# Shaping a nanobody against a superoxide dismutase

The target is a superoxide dismutase from Pseudomonadota, possibly just one domain of it. The nanobody sits on a mostly helical site that mixes charged, polar and hydrophobic side chains.

Target sequence: MKTFVILTRRADGAAEHFKRLAKPEVLHVWQGFADGIVRAVHGLVAGPGAAFELESATFEEARDYIEALPYVRENLLHVQYCALKPFSDYEKLVSA

Starting nanobody: EVQLVESGGGLVQAGGSLRLSCVASGIDIRHRYNAWYRQPPGNERDWVATISPKSAFYADSVKGRFTVSRDNAKNTLYLQMNSLEPEDTATYYCWDSRHRIWGQGTLVTVSS

Co-folded model of the target and the binder:
Amino acid sequence: MKTFVILTRRADGAAEHFKRLAKPEVLHVWQGFADGIVRAVHGLVAGPGAAFELESATFEEARDYIEALPYVRENLLHVQYCALKPFSDYEKLVSA
Amino acid sequence: EVQLVESGGGLVQAGGSLRLSCVASGIDIRHRYNAWYRQPPGNERDWVATISPKSAFYADSVKGRFTVSRDNAKNTLYLQMNSLEPEDTATYYCWDSRHRIWGQGTLVTVSS
């Protein structure tokens, strides 16, 4: 199943915590690509943050991956999950 | 009660080895994301290693010396620490992402 996750920086997060954990954070993302759970990661245009495209057998696996990110573990980010299903409305183009 | 209990810490000479254990009770850590962190005296907690369902990865400072593993039959996480140096002196904590909990910590002191 596919899950999109939006991560945005909390206003009360200290800059030194982000600096100290930056490398561990990027390693976690890189390993996520290598393990096949991360399909894409992009930065947000509107402000500090990222969007993840995840692929996993269950929603719980996607949540476990995200909760293990150093920035999420340290409560430095807001997290929003969007579990997704196939878009089926194209079927309306072929029905009688 | 949900808890993680670390053990195996102690005093060791530089160049020595220790194996830390983290026993999970009331939760299932099998096939999940678990991590080891350490807190040197007077400093913030630093990431050491993470084990995922498929792989393990490490901070540069411990890569090649430390090995994280999990015994799913015993619901236990391990950290094998080799070639210890004084800079490895810290309280070591295990972490479970699903329940967002820490263990109590186990102190490792590496003397020169």

Every structure and effect here comes from a computer model's assessment of the interface, not from measurement. Numbering runs sequentially along each chain, without an antibody scheme. Changes are always to the nanobody, and each design is compared with the baseline, the best design so far.

## Design 1

Which way do Arg32→Asn and Ser55→Gly shift affinity? Upward, the model predicts. CDR1 residue 32 gives up its salt bridge to the target's Asp64, and CDR2 residue 55 its hydrogen bonds to the target's Gln31 and Asp35. Meanwhile, the binder's Trp47 and Thr50 reach the target's His28, Thr50 with a hydrogen bond. That seating may outweigh the losses, though neither change can be credited alone. Both enter the baseline.

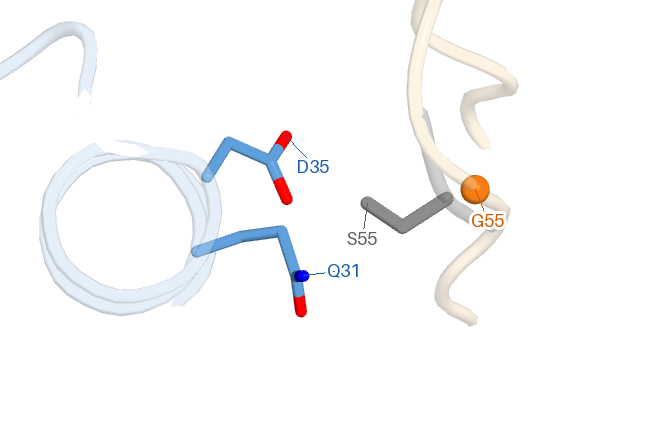
Ser55→Gly near the target's Gln31 and Asp35, with the old side chain gray, the new one orange and target residues blue. Throughout, dashed lines are the polar contacts of just the one model drawn; the text goes by what most predictions agree on, which may be fewer bonds.

## Design 2

Would Arg98→Leu help or hurt? Hurt, and badly, in the prediction. In CDR3, Arg98 forms salt bridges with the target's Glu60 and Asp64. Leucine still touches both and makes a backbone hydrogen bond to Asp64, but carries no charge. With the loop as it stands, this acidic patch seems to favor a positive partner.

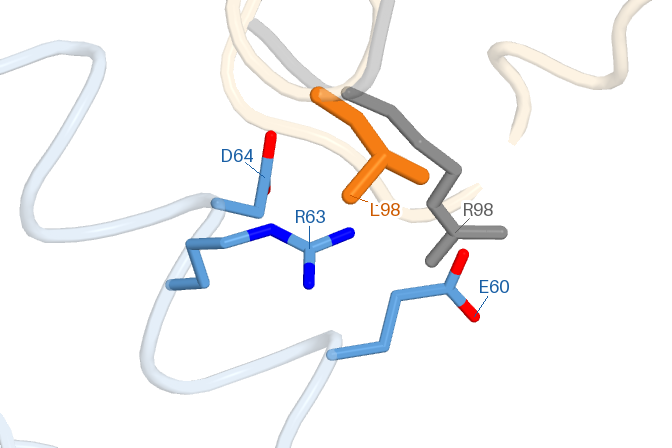
Arg98→Leu beside the target's Glu60, Arg63 and Asp64.

## Design 3

What becomes of binding with Phe57→Thr and Arg98→Lys? Predicted binding is greatly impaired. Lysine keeps the salt bridge to the target's Glu60 but not to Asp64. In CDR2, threonine touches the target's Leu27 and Gln31 but lacks phenylalanine's contact with His28, which the binder's Trp47 and Thr50 also leave. Either change could be responsible.

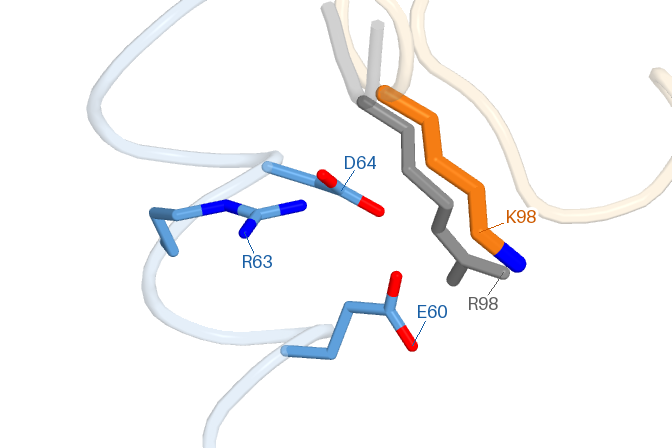
Arg98→Lys beside the target's Glu60, Arg63 and Asp64.

## Design 4

Where do Thr50→Trp, Trp95→Met and Arg98→Ile send affinity? Far downward, by prediction. The model cannot place this binder reliably, so its contacts are unknown. The changes remove threonine's hydrogen bond to the target's His28, an aromatic ring against Arg73, and arginine's salt bridges. Tryptophan may also be too bulky at position 50.

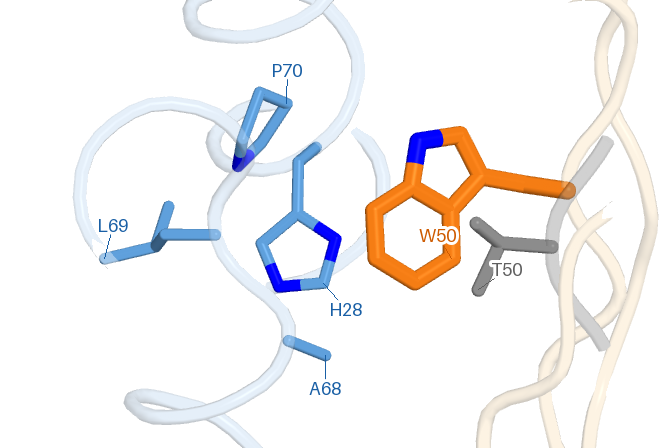
Thr50→Trp near the target's His28, Ala68, Leu69 and Pro70.

## Design 5

Do Tyr33→Met, Thr50→Leu and Arg100→Lys help or hurt? They are predicted to hurt severely, and no dependable arrangement emerges. In the baseline, Tyr33 lies against the target's Asp64, Tyr65 and Ala68, and Arg100 against Glu67. Leucine cannot make Thr50's side-chain hydrogen bond to the target's His28, but that is only one possible cause.

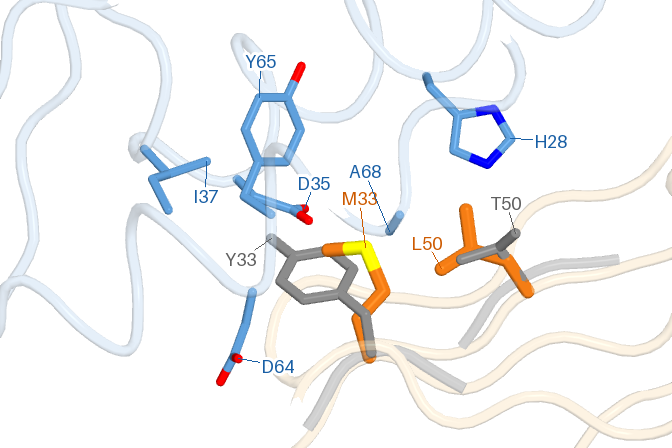
Tyr33→Met and Thr50→Leu laid onto the baseline's pose, near the target's His28, Asp64, Tyr65 and Ala68.

## Design 6

How does binding fare with Phe57→Glu and Ser97→Ala? It is predicted to be much impaired. Glutamate hydrogen-bonds to the target's His28, while the binder's Thr50 loses its own bond there. In CDR3, alanine keeps serine's neighbors but drops its hydrogen bond to the target's Asp64 backbone. A charge may sit poorly at position 57, though the two effects are not separated.

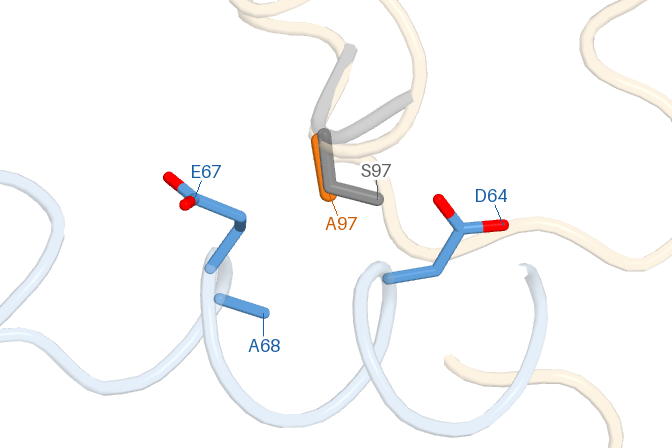
Ser97→Ala beside the target's Asp64, Glu67 and Ala68.

## Design 7

In which direction do Asn32→Arg and Ser97→Ala move affinity? Downward, as computed. Arginine recovers its salt bridge to the target's Asp64, while alanine keeps contact only with Ala68. The binder's Trp47 and Thr50 leave the target's His28, as in the starting design, which also has Arg32. The salt bridge may come at the cost of that seating.

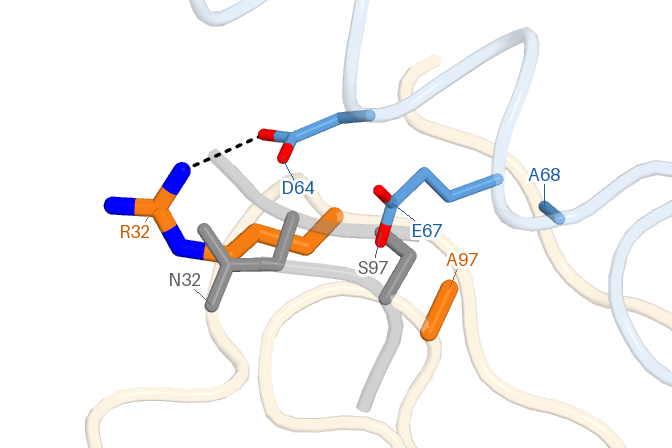
Ser97→Ala and Asn32→Arg near the target's Asp64, Glu67 and Ala68.

## Design 8

Would Arg98→Pro help or hurt the interaction? Hurt, by a large predicted margin. Proline touches the target's Asp64, but both the contact with Glu60 and the salt bridges vanish. As with leucine, lost charge pairing plausibly matters in this baseline, and proline also constrains the loop's backbone.

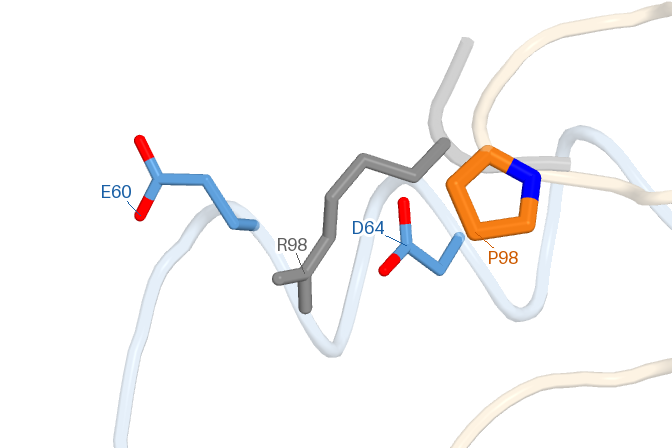
Arg98→Pro beside the target's Glu60 and Asp64.

## Design 9

What does Phe57→Ile do to binding? Predicted binding improves. Isoleucine keeps phenylalanine's contacts with the target's His28 and Gln31 and adds Leu27, suggesting that a branched hydrocarbon fits this helix face better than a flat ring. Elsewhere, the binder's Tyr33 gains a hydrogen bond to the target's Asp35, and its Glu44 a salt bridge to the target's Arg20. Ile57 joins the baseline.

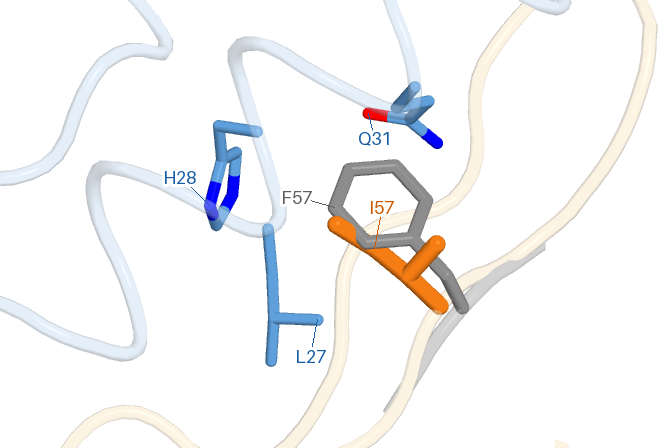
Phe57→Ile against the target's Leu27, His28 and Gln31.

## Design 10

Which way does Lys54→Arg shift affinity? Neither way; predicted affinity is about the same. Both CDR2 side chains rest against the target's Asp35 and hydrogen-bond to its backbone, so arginine appears to add nothing. The baseline keeps lysine.

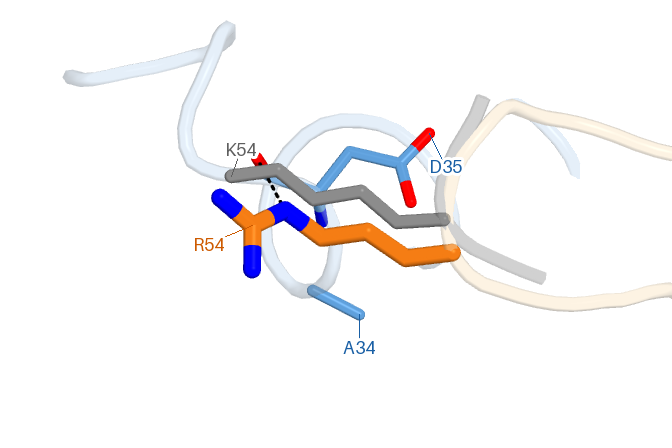
Lys54→Arg beside the target's Ala34 and Asp35.

## Design 11

Do Gly55→Ser, Trp95→Asp and Ser97→Ala help or hurt? They help, according to the model. Serine restores hydrogen bonds to the target's Gln31 and Asp35. Where tryptophan only leans on the target's Arg73, aspartate adds a salt bridge, and the binder's Ile101 gains a backbone hydrogen bond there. Alanine loses serine's bond to the target's Asp64 but stays against Glu67 and Ala68. The new polar pairings plausibly drive the gain, though none is tested alone. All three changes enter the baseline.

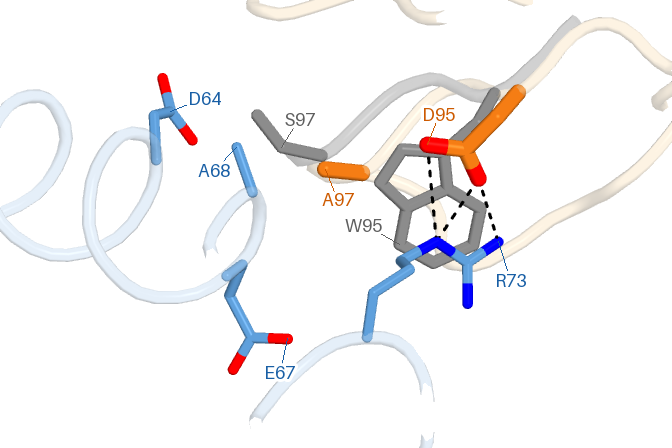
Ser97→Ala and Trp95→Asp near the target's Asp64, Glu67, Ala68 and Arg73.

## Design 12

What is the outcome of Ser55→His, Asp95→Gln and Ala97→Glu? Sharply impaired binding is predicted, and the binder's placement becomes uncertain. Glutamine cannot form aspartate's salt bridge to the target's Arg73, and glutamate would bring negative charge near the target's Glu67. Histidine may also crowd the spot where serine meets the target's Gln31 and Asp35.

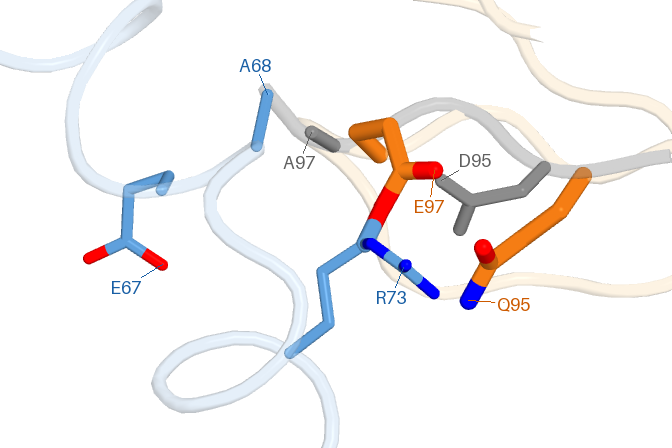
Ala97→Glu and Asp95→Gln near the target's Glu67, Ala68 and Arg73.

## Design 13

Where do Tyr33→Ile, Tyr58→Phe and Arg98→Lys take affinity? Downward, in the model. Isoleucine keeps the target's Tyr65 and Ala68 but misses Asp64, which lysine touches without arginine's salt bridge. Residue 58 only grazes the target's Leu27 either way. A looser hold on Asp64 may explain the drop, though the binder's Glu44 also loses its bonds to the target's His17 and Arg20.

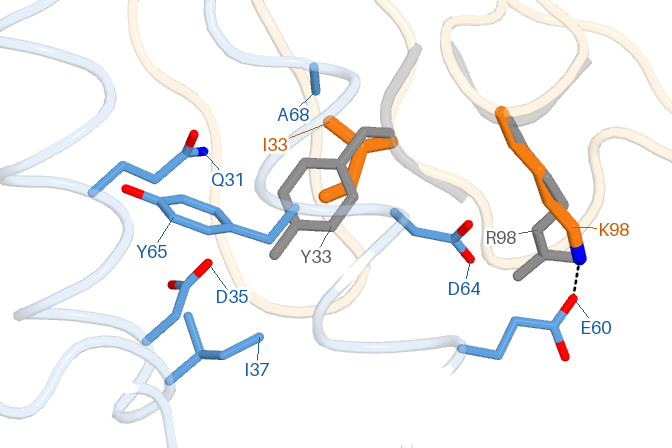
Tyr33→Ile and Arg98→Lys near the target's Glu60, Asp64, Tyr65 and Ala68.

## Design 14

Would Tyr33→Ala, Ile57→Tyr and Arg98→Asn help or hurt? Hurt heavily, the model predicts, and it settles on no trustworthy complex. Alanine removes the ring lying on the target's Tyr65 and Ala68, tyrosine puts a larger side chain where isoleucine meets Leu27, and asparagine removes the charge facing Asp64. Their shares of the loss are unknown.

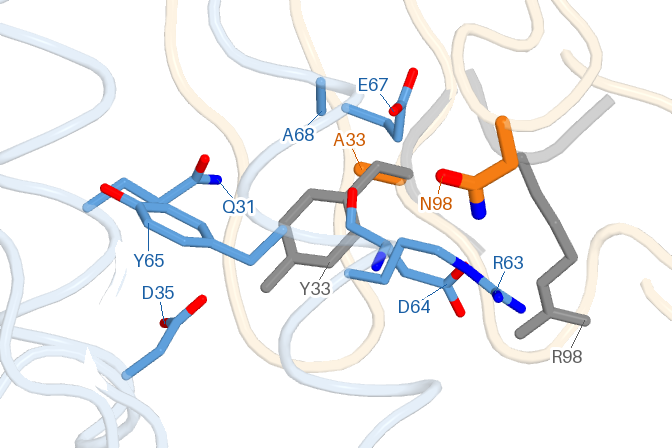
Tyr33→Ala and Arg98→Asn laid onto the baseline's pose, near the target's Asp64, Tyr65 and Ala68.

## Design 15

How does binding respond to Tyr33→His, Ser52→Leu and Arg98→Asn? Predicted binding is impaired. Histidine preserves tyrosine's contacts. Leucine trades serine's hydrogen bond to the target's Asp35 for contact with Gln31, and asparagine offers the target's Asp64 a hydrogen bond in place of a salt bridge. Weaker pairing with these aspartates is a plausible cause.

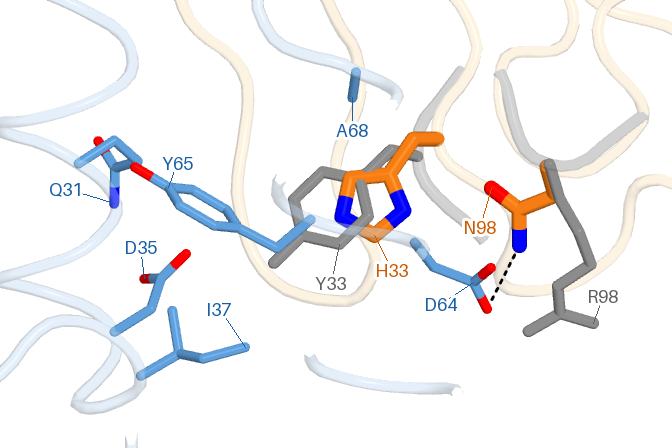
Tyr33→His and Arg98→Asn near the target's Asp35, Asp64, Tyr65 and Ala68.

## Design 16

In which direction do Asn34→Leu, Ile57→Ala and Asp95→Trp move affinity? Steeply downward, as modelled. Residue 34 has no stable target contact before or after. Alanine loses the target's Leu27 and His28 and only brushes Gln31, while tryptophan meets Arg73 without a salt bridge. The binder's Thr50 also loses its hydrogen bond to His28, so both CDR2 and CDR3 seem less well anchored.

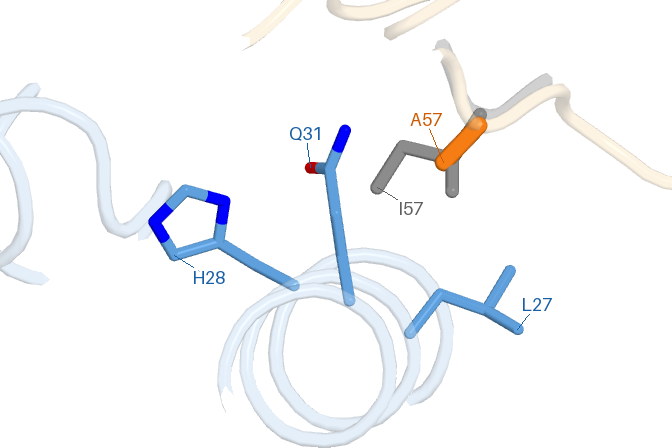
Ile57→Ala near the target's Leu27, His28 and Gln31.

## Design 17

Do Asp96→Gly and Arg98→Pro help or hurt? Neither, really, in the prediction. Residue 96 loses only a faint contact with the target's Arg73. Proline gives up the salt bridge to the target's Asp64 and rests on Arg63 and Glu67, while the binder's Tyr33 and Trp47 gain hydrogen bonds to the target's Asp35 and His28, respectively. Glycine's flexibility or the newer baseline may accommodate proline, so Arg98 is not essential in every context. The baseline stays.

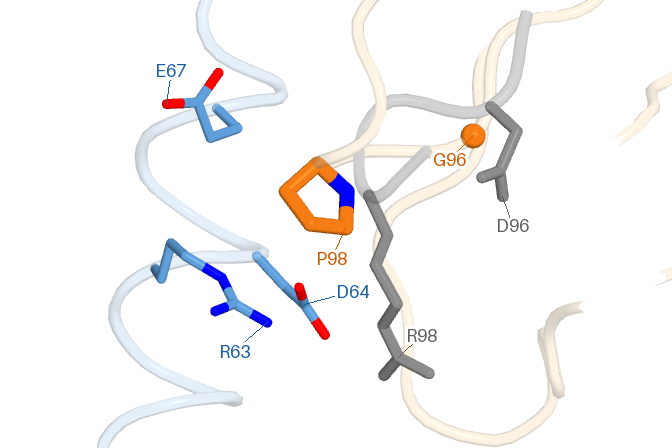
Arg98→Pro and Asp96→Gly near the target's Arg63, Asp64 and Glu67.

## Design 18

What becomes of binding with Thr50→Asn and Lys54→Arg? It is predicted to be impaired. Asparagine still touches the target's His28 but hydrogen-bonds to Gln31 instead. Arginine stays against the target's Asp35 without the bond to its backbone. Since Lys54→Arg alone is neutral in an earlier baseline, position 50 is the likelier cause.

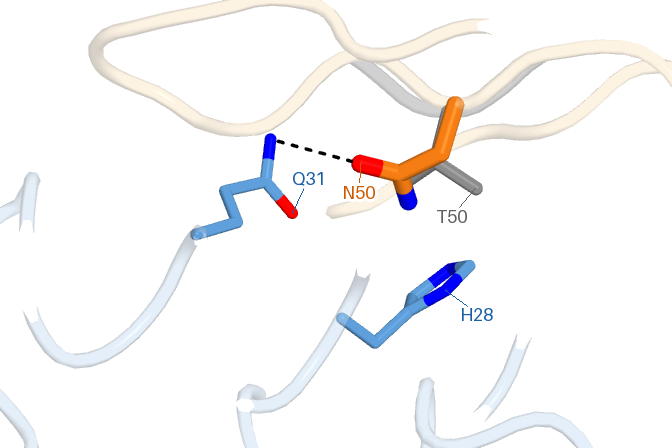
Thr50→Asn beside the target's His28 and Gln31.

## What does this target want from a binder?

Design 11 is the best overall, with a confidently modelled interface and far better predicted binding than the start. It carries Arg32→Asn, Phe57→Ile, Trp95→Asp and Ser97→Ala, with serine back at position 55.

Final nanobody: EVQLVESGGGLVQAGGSLRLSCVASGIDIRHNYNAWYRQPPGNERDWVATISPKSAIYADSVKGRFTVSRDNAKNTLYLQMNSLEPEDTATYYCDDARHRIWGQGTLVTVSS

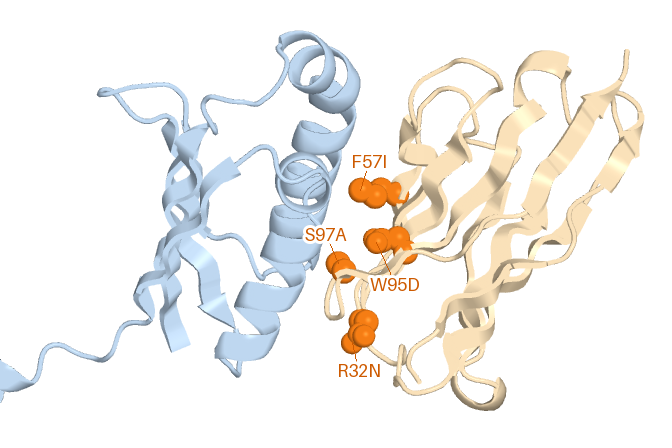
The final complex, with the target pale blue, the binder pale orange and side chains that differ from the start as orange spheres.

Around the target's Leu27 and His28, the predictions favor a branched hydrophobe at binder position 57, isoleucine being the only single change that improves the design. They also favor threonine at 50, hydrogen-bonded to His28 alongside the binder's Trp47. Serines at 52 and 55 and lysine or arginine at 54 suit the target's Gln31 and Asp35 region.

On the opposite side of the site, they favor aspartate at binder position 95 facing the target's Arg73, a small residue at 97, tyrosine at 33 against the target's Tyr65 and Ala68, and generally arginine at 98 facing Asp64. The framework's Glu44, Asp46 and Asp60 pair with the target's Arg20 and Lys23, though these binder positions are never varied.

The predictions argue against bulk at binder position 50, a small or charged residue at 57, an acid at 97 and arginine at 32, although that evidence comes from combined changes. They also discourage replacing Arg98 on its own with an uncharged residue. An added salt bridge seems a poor bargain when the binder loses its hold on the target's His28.